Interviewer: The target is an Asp23/Gls24 family envelope stress response protein from Eubacteriales.

Target sequence: MNKKVNNTGASLRISNDVLTKIAEVAATEIRGVASEGEHLVICDKNMAQFTGKIMPQSPVKAVLKNDAVEVTVSIVVLQGFKAENVARSVQESVKSAIQNMAGISVSKVNVKIADIMLSKSAD

Starting minibinder: SDEKKIKIKTENGKNVLVIKKGGRIRFKFTDGDDDDDDDEDWIEIPESVLEDEDDPDMKKAIKLALN

Predicted complex (target, then binder):
């Protein structure tokens, strides 16, 4: 049983870095999600939305609201996989990982598909 | 307009809400009546890559939203 102070005090300030890392790793485990190790691929279309300023940014955003976490994950889906199915699997994996590893309820997992990576199978 | 919302009932009786905003399309799936979507997760796809959809219900919803 968690204390209410966990939701309003410093102990509730679980770093967004921790939450986003958990979510990122969980997303990379899903087949059809483009990844390099534990990191989601950041495609050129995602970079085109940044007016040339290079900043550290994660393809994952987590926000704590009302004692629950809302997560938004941006992924690149490999050609040959159904984007809807991949995104749903990502939603389930991220939700499960955060709840199991951080012990925080997840109210939403939104998935943004930034691009479909062409897979000619020549790889 | 900047935003179009299309709601389609699938063969399984579920609803697909399609929202088009500025070249991106967002999908929400519900099991019943359409609320304010407060609890529904969304999936968002660039319009430019919609050719990969094979689901006929999704195809129909997307075509309506693009109109």
């Amino acid at each position: 049983m968690n204390k209410k102070v966990n939701n309003t005090g410093a102990s509730l300030r679980i770093s967004n870095d921790v939450l986003t890392k958990i979510a990122e790793v969980a997303a990379t485990e899903i087949r059809g999600v483009a990844s390099e190790g534990e990191h989601l691929v950041i495609c050129d279309k995602n970079m085109a939305q940044f007016t040339g300023k290079i900043m550290p940014q994660s393809p994952v955003k987590a926000v704590l609201k009302n004692d629950a976490v809302e997560v938004t994950v941006s992924i690149v889906v490999l050609q040959g996989f159904k984007a809807e199915n991949v995104a749903r699997s990502v939603q389930e994996s991220v939700k499960s990982a955060i709840q199991n590893m951080a012990g925080i309820s997840v109210s939403k997992v939104n998935v943004k598909i930034a691009d479909i990576m062409l897979s000619k199978s020549a790889d | 307009s900047d935003e179009k919302k299309i709601k389609i009932k699938t063969e399984n009786g579920k609803n697909v809400l399609v929202i088009k905003k500025g070249g991106r399309i967002r999908f929400k799936f519900t099991d019943g009546d359409d609320d304010d979507d407060d609890d529904e997760d969304w999936i968002e796809i660039p319009e430019s890559v919609l050719e990969d959809e094979d689901d006929p219900d999704m195809k129909k919803a997307i075509k309506l939203a693009l109109n």

Designer: All structures and outcomes here are computed predictions, not measurements.

Interviewer: Good or bad for binding: the binder changes Trp42Ser, Asp52Tyr and Met58Asn?

Designer: Bad, by prediction, so the start remains the parent, our best design so far. Trp42, on the binder's fourth strand, lies against target Thr72 and Asn110 through Lys112. The variant has no reliable placement; serine may be too small, though this step doesn't isolate it.

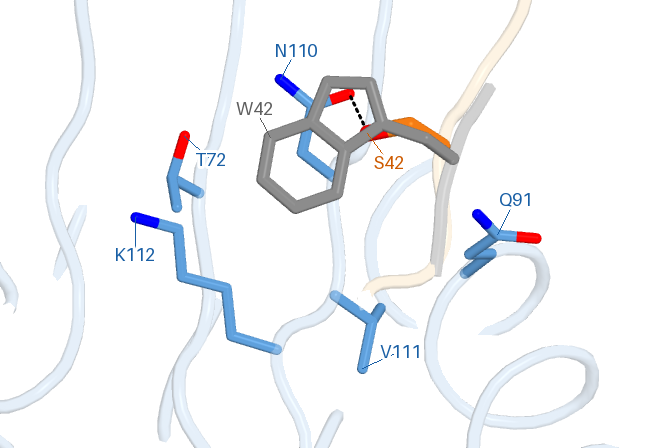
Trp42Ser near target Thr72, Asn110 and Lys112, with the old side chain gray, the new orange and the target blue. Here and below, any dashes link polar atoms that lie close in one sampled model; some don't hold up in repeat predictions, and the text doesn't count them.

Interviewer: Does Glu44Met weaken or strengthen binding?

Designer: It weakens predicted binding. Glu44 pairs its backbone with target Val111 and Ile113 and rests against Lys112. Methionine leaves the docking uncertain, perhaps because that lysine favors a negative neighbor.

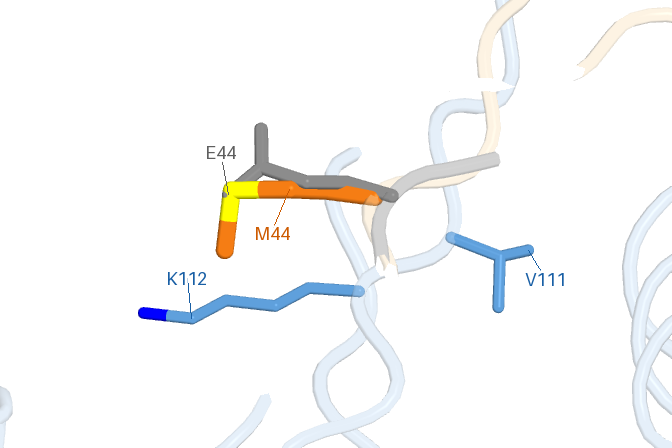
Glu44Met beside target Val111 and Lys112.

Interviewer: How does binding shift, if at all, with Ile43Met?

Designer: Downward, in the prediction. Ile43 nestles against Ala87 and Arg88 on a target helix. With methionine no clear arrangement emerges, suggesting that the stiffer, branched isoleucine fits better.

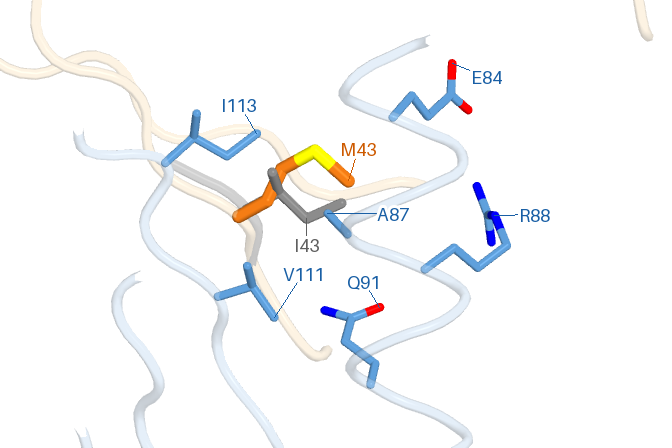
Ile43Met near target Ala87, Arg88 and Gln91.

Interviewer: Is the binder worse than its parent after Glu44Trp?

Designer: Yes, it's predicted to bind worse. The complex becomes uncertain, so a broad aromatic surface apparently cannot replace glutamate beside target Lys112.

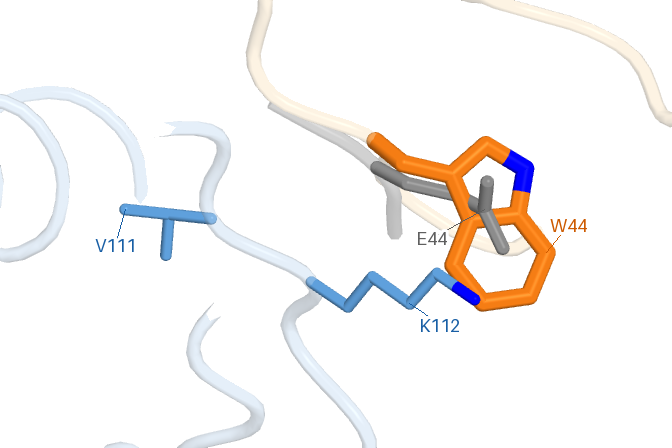
Glu44Trp beside target Val111 and Lys112.

Interviewer: Do Ile45Pro, Ser48Lys and Met58Phe make it stickier?

Designer: No, less sticky as modelled, with no dependable placement. In the parent, Ile45 touches target Ile113. Proline lacks a backbone amide hydrogen and could distort the pairing strand, although either helix change might contribute.

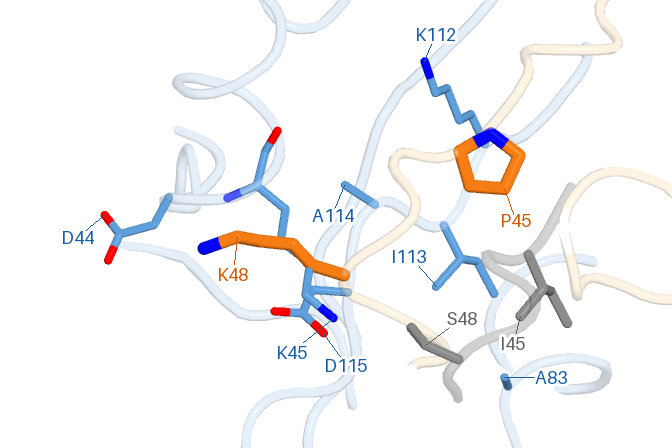
Ile45Pro and Ser48Lys, overlaid on the parent's pose, near target Ile113 and Asp115.

Interviewer: Weaker or stronger with Glu44Val?

Designer: Weaker, by prediction, and without a settled position. Valine generally suits strands, so the missing ingredient may again be glutamate's charge near target Lys112.

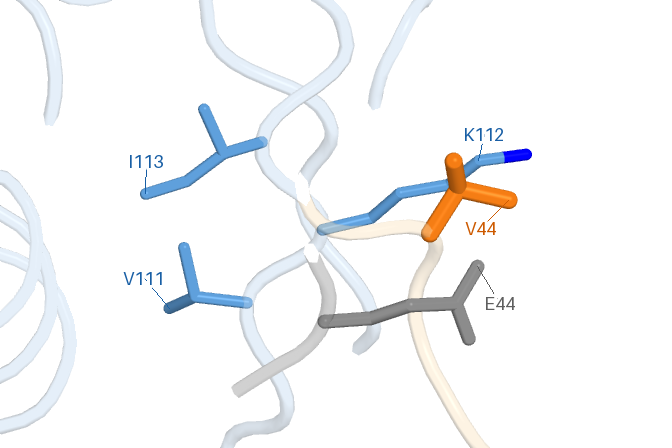
Glu44Val, overlaid on the parent's pose, beside target Val111, Lys112 and Ile113.

Interviewer: Good or bad: Glu40Leu, Trp42Tyr, Ser48Tyr and Val49Ile?

Designer: Good for predicted binding, and this becomes the parent. Tyr42 keeps the strand pairing and adds a backbone hydrogen bond with target Gln91. On the binder's first helix, Tyr48 hydrogen-bonds to target Asp115, while Ile49 reaches Asp115 as well as Ile116. Leu40, in a loop, only grazes the target. No single change can claim the gain.

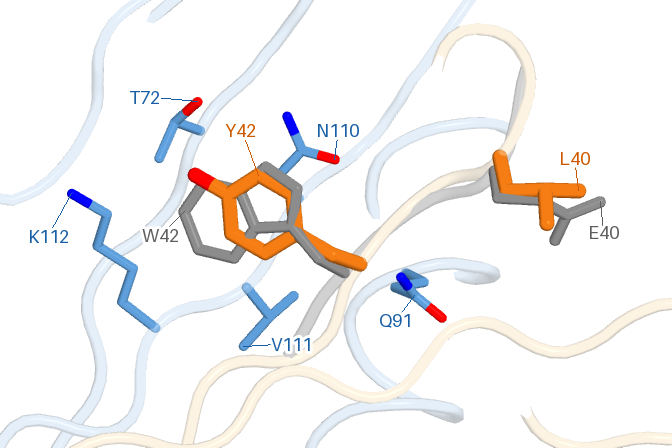
Trp42Tyr and Glu40Leu with target Gln91, Asn110 and Val111.

Interviewer: Do Leu40Val, Glu44Ile and Pro46Asn weaken or strengthen binding?

Designer: They greatly weaken it in the prediction, leaving no trustworthy complex. Replacing Glu44 is a plausible cause, but Pro46's contact with target Ile113 may matter too.

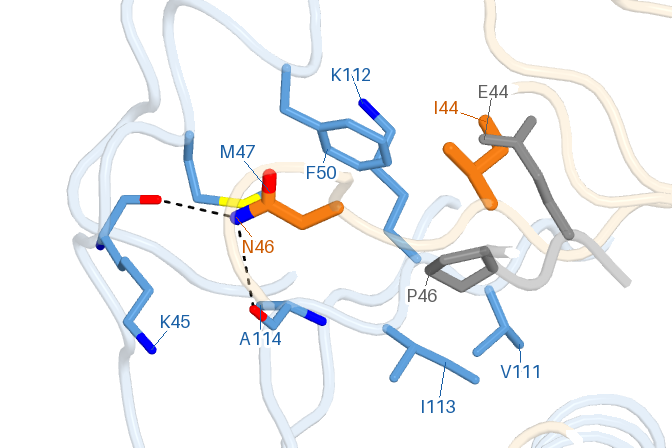
Glu44Ile and Pro46Asn near target Lys112, Ile113 and Ala114.

Interviewer: How does binding shift with Glu44Met, Tyr48His and Glu53Lys?

Designer: Sharply downward, as computed. The docking is unresolved. This step removes the tyrosine bonded to target Asp115 and repeats Glu44Met, already unfavorable alone.

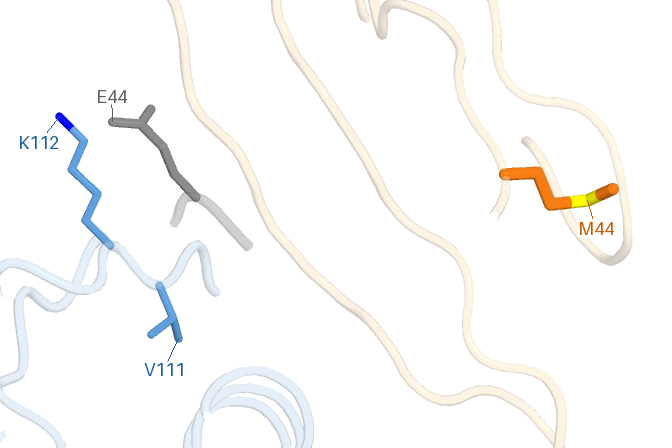
Glu44Met, overlaid on the parent's pose, beside target Val111 and Lys112.

Interviewer: Is it a worse binder after Lys14Leu, Asp52Lys and Ala65Ile?

Designer: No, it's predicted to bind better, and all three carry forward. Leu14, on the second strand, brushes target Arg88, where removing a positive charge may help. Binder Asp41 gains a hydrogen bond to the backbone of target Val109. Neither helix change makes a lasting contact.

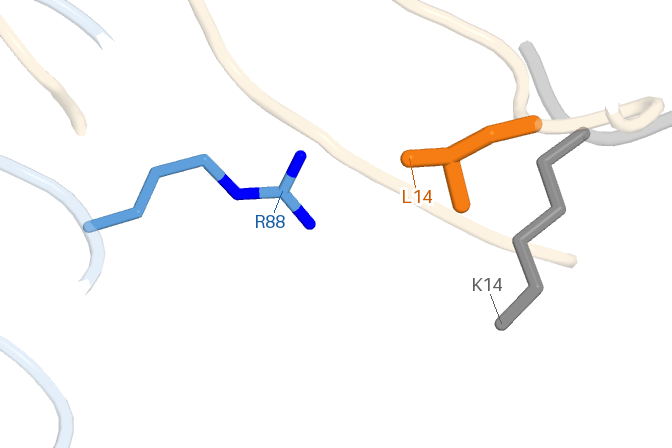
Lys14Leu near target Arg88.

Interviewer: Do Glu44Ser, Ile49Tyr and Asp55Tyr make it stickier?

Designer: No, far less sticky by prediction, with no convincing placement. Glu44 is lost again, and tyrosine may crowd Ile49's spot against target Asp115 and Ile116, but the effects can't be separated.

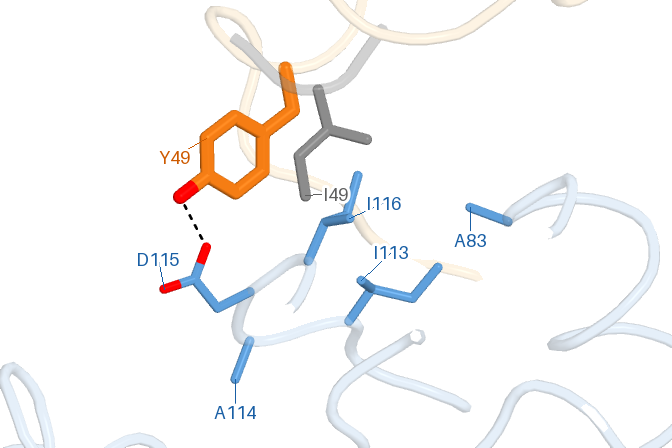
Ile49Tyr near target Asp115 and Ile116.

Interviewer: Weaker or stronger with Met58Lys?

Designer: Weaker, as modelled. This second-helix position still touches target Glu84 and now forms a salt bridge with it, but binder Asp41 loses its hydrogen bond. Perhaps the bridge doesn't repay the cost of stripping water from lysine.

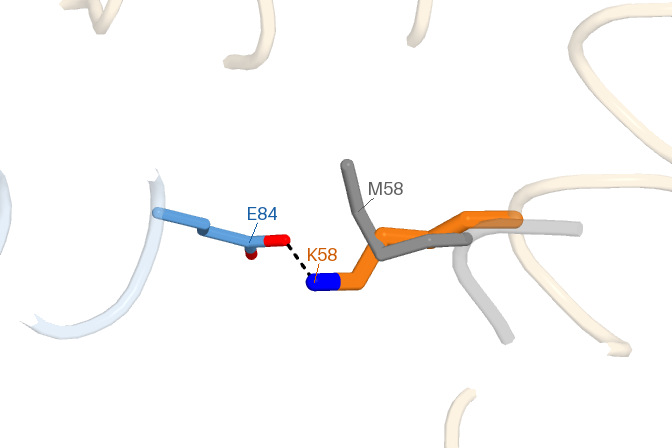
Met58Lys beside target Glu84.

Interviewer: Good or bad: Ile8Met, Ile45Phe and Glu53Leu?

Designer: Good, the prediction says, giving a new parent. Loop position 53 trades a like-charge encounter with target Glu84 for hydrophobic contact with Ile116. Binder Lys52 now touches Ile116 too and forms a salt bridge with target Asp115. Phe45 only skims target Ile113 and Met8 makes no steady contact, so the loop is a plausible, unproven source of the gain.

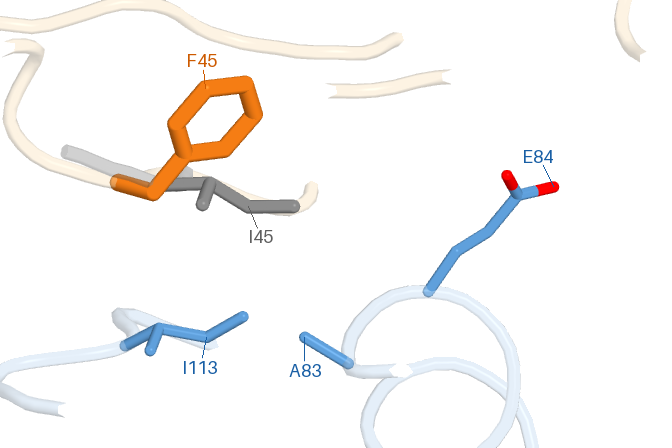
Ile45Phe near target Ala83, Glu84 and Ile113.

Interviewer: Does Leu50Tyr weaken or strengthen binding?

Designer: It strengthens predicted binding and is kept. Neither residue at this first-helix position steadily touches the target, but binder Phe45 now settles against target Ile113, suggesting an indirect effect.

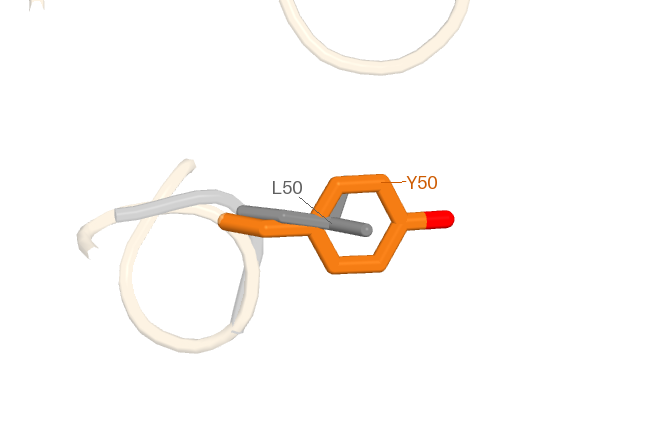
Leu50Tyr, with no target residue close enough to draw.

Interviewer: How does binding shift, if at all, with Thr10Arg?

Designer: Predicted binding holds about steady, so the parent stays. Arginine on the first strand forms a salt bridge with target Glu84, but binder Ile43 loses target Gln91 and Phe45 loses Ile113. Gains and losses may cancel.

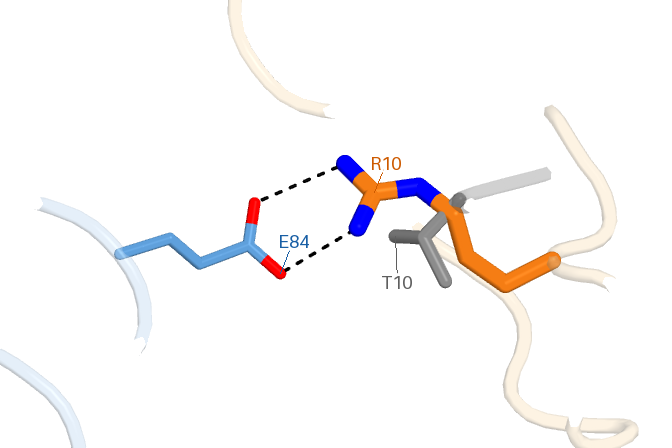
Thr10Arg beside target Glu84.

Interviewer: Is the binder worse after Asp55Tyr?

Designer: Yes, far worse by prediction. Despite the nearby negative charge of target Glu84, this loop aspartate hydrogen-bonds to the backbone of Ala83 and Glu84, probably capping that helix's start. Tyrosine touches both residues but makes neither bond.

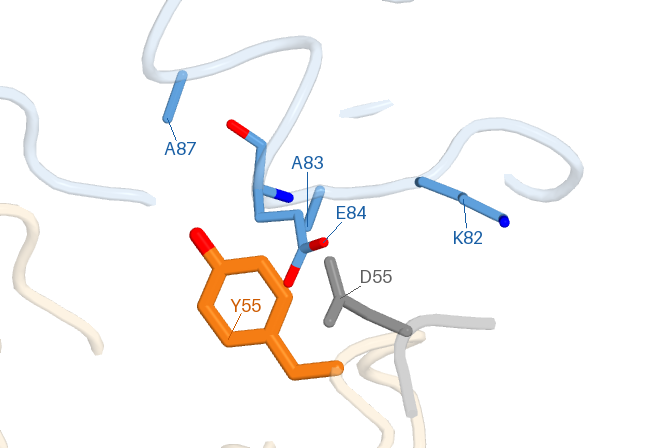
Asp55Tyr near target Lys82, Ala83 and Glu84.

Interviewer: Do Tyr42Trp, Phe45Ile and Tyr48Ser make it stickier?

Designer: No, less sticky as computed. Strand pairing survives and tryptophan adds contact with target Lys112, but binder Ile43 loses target Arg88 and Leu53 loses Ile116. The changes may jointly disturb the surrounding fit.

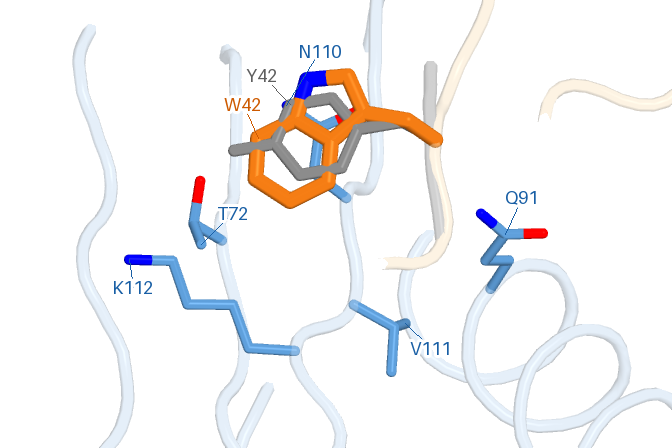
Tyr42Trp near target Gln91, Asn110 and Lys112.

Interviewer: Weaker or stronger with Asp38Ala, Ile43Val and Pro46Ala?

Designer: Much weaker in the prediction, with no credible docking. All three shrink side chains. Valine may underfill Ile43's place against target Ala87, Arg88 and Gln91, though it isn't tested alone.

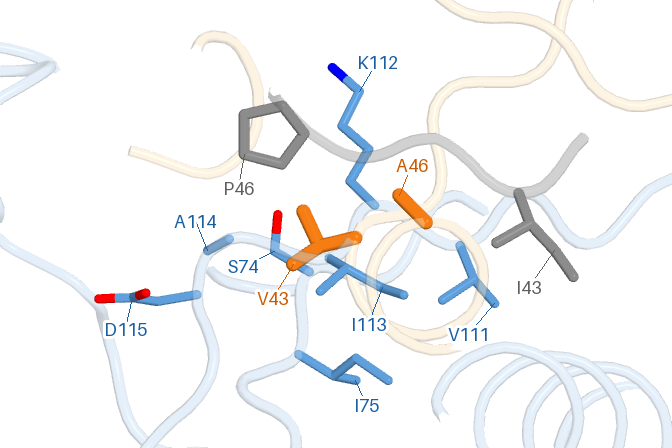
Ile43Val and Pro46Ala, overlaid on the parent's pose, near target Val111, Ile113 and Ala114.

Interviewer: Good or bad: Tyr42Trp, Phe45Ile and Tyr48Lys?

Designer: Bad for predicted binding. Position 42 loses its backbone bond with target Gln91, Lys48 finds no steady partner, and binder Ile43 again leaves target Arg88. Either the shared strand changes or the loss of Tyr48 could be responsible.

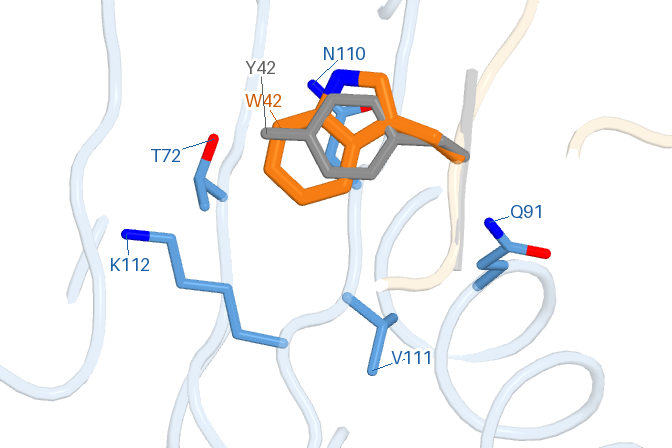
Tyr42Trp beside target Asn110, Val111 and Lys112.

Interviewer: Which design is best overall?

Designer: The parent from the Leu50Tyr step, predicted to bind far better than the start, with a confidently modelled interface.

Its sequence: SDEKKIKMKTENGLNVLVIKKGGRIRFKFTDGDDDDDDDLDYIEFPEYIYEKLDDPDMKKAIKLILN

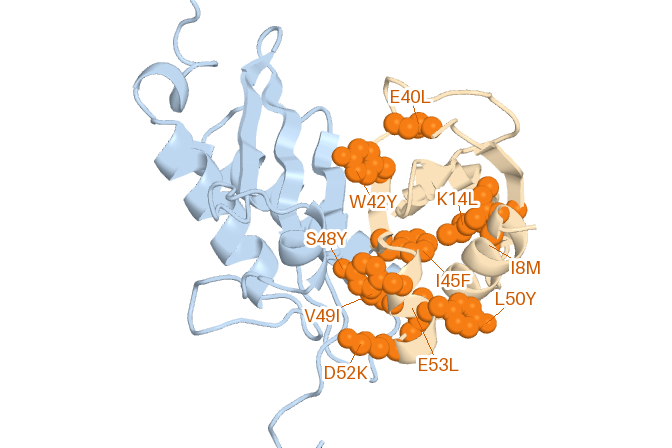
The final complex, with the target pale blue, the binder pale orange and side chains that differ from the start as orange spheres.

Interviewer: What does this target want from a binder?

Designer: The predictions favor a binder strand paired with target Val111 and Ile113, carrying glutamate at 44 beside target Lys112 and isoleucine at 43 against the target helix. They also favor aspartate at 55, bonding to the backbone at that helix's start, and methionine over lysine at 58. Tyrosine at 50 seems to help indirectly.

With support only from combined changes, they favor binder Tyr42, Phe45 and Tyr48, hydrophobic Ile49 and Leu53 around target Ile116, and Lys52 opposite target Asp115.

They argue against replacing binder Glu44 or Ile43, trading Asp55's hydrogen bonds for bulk, or counting on a salt bridge to target Glu84 to improve binding.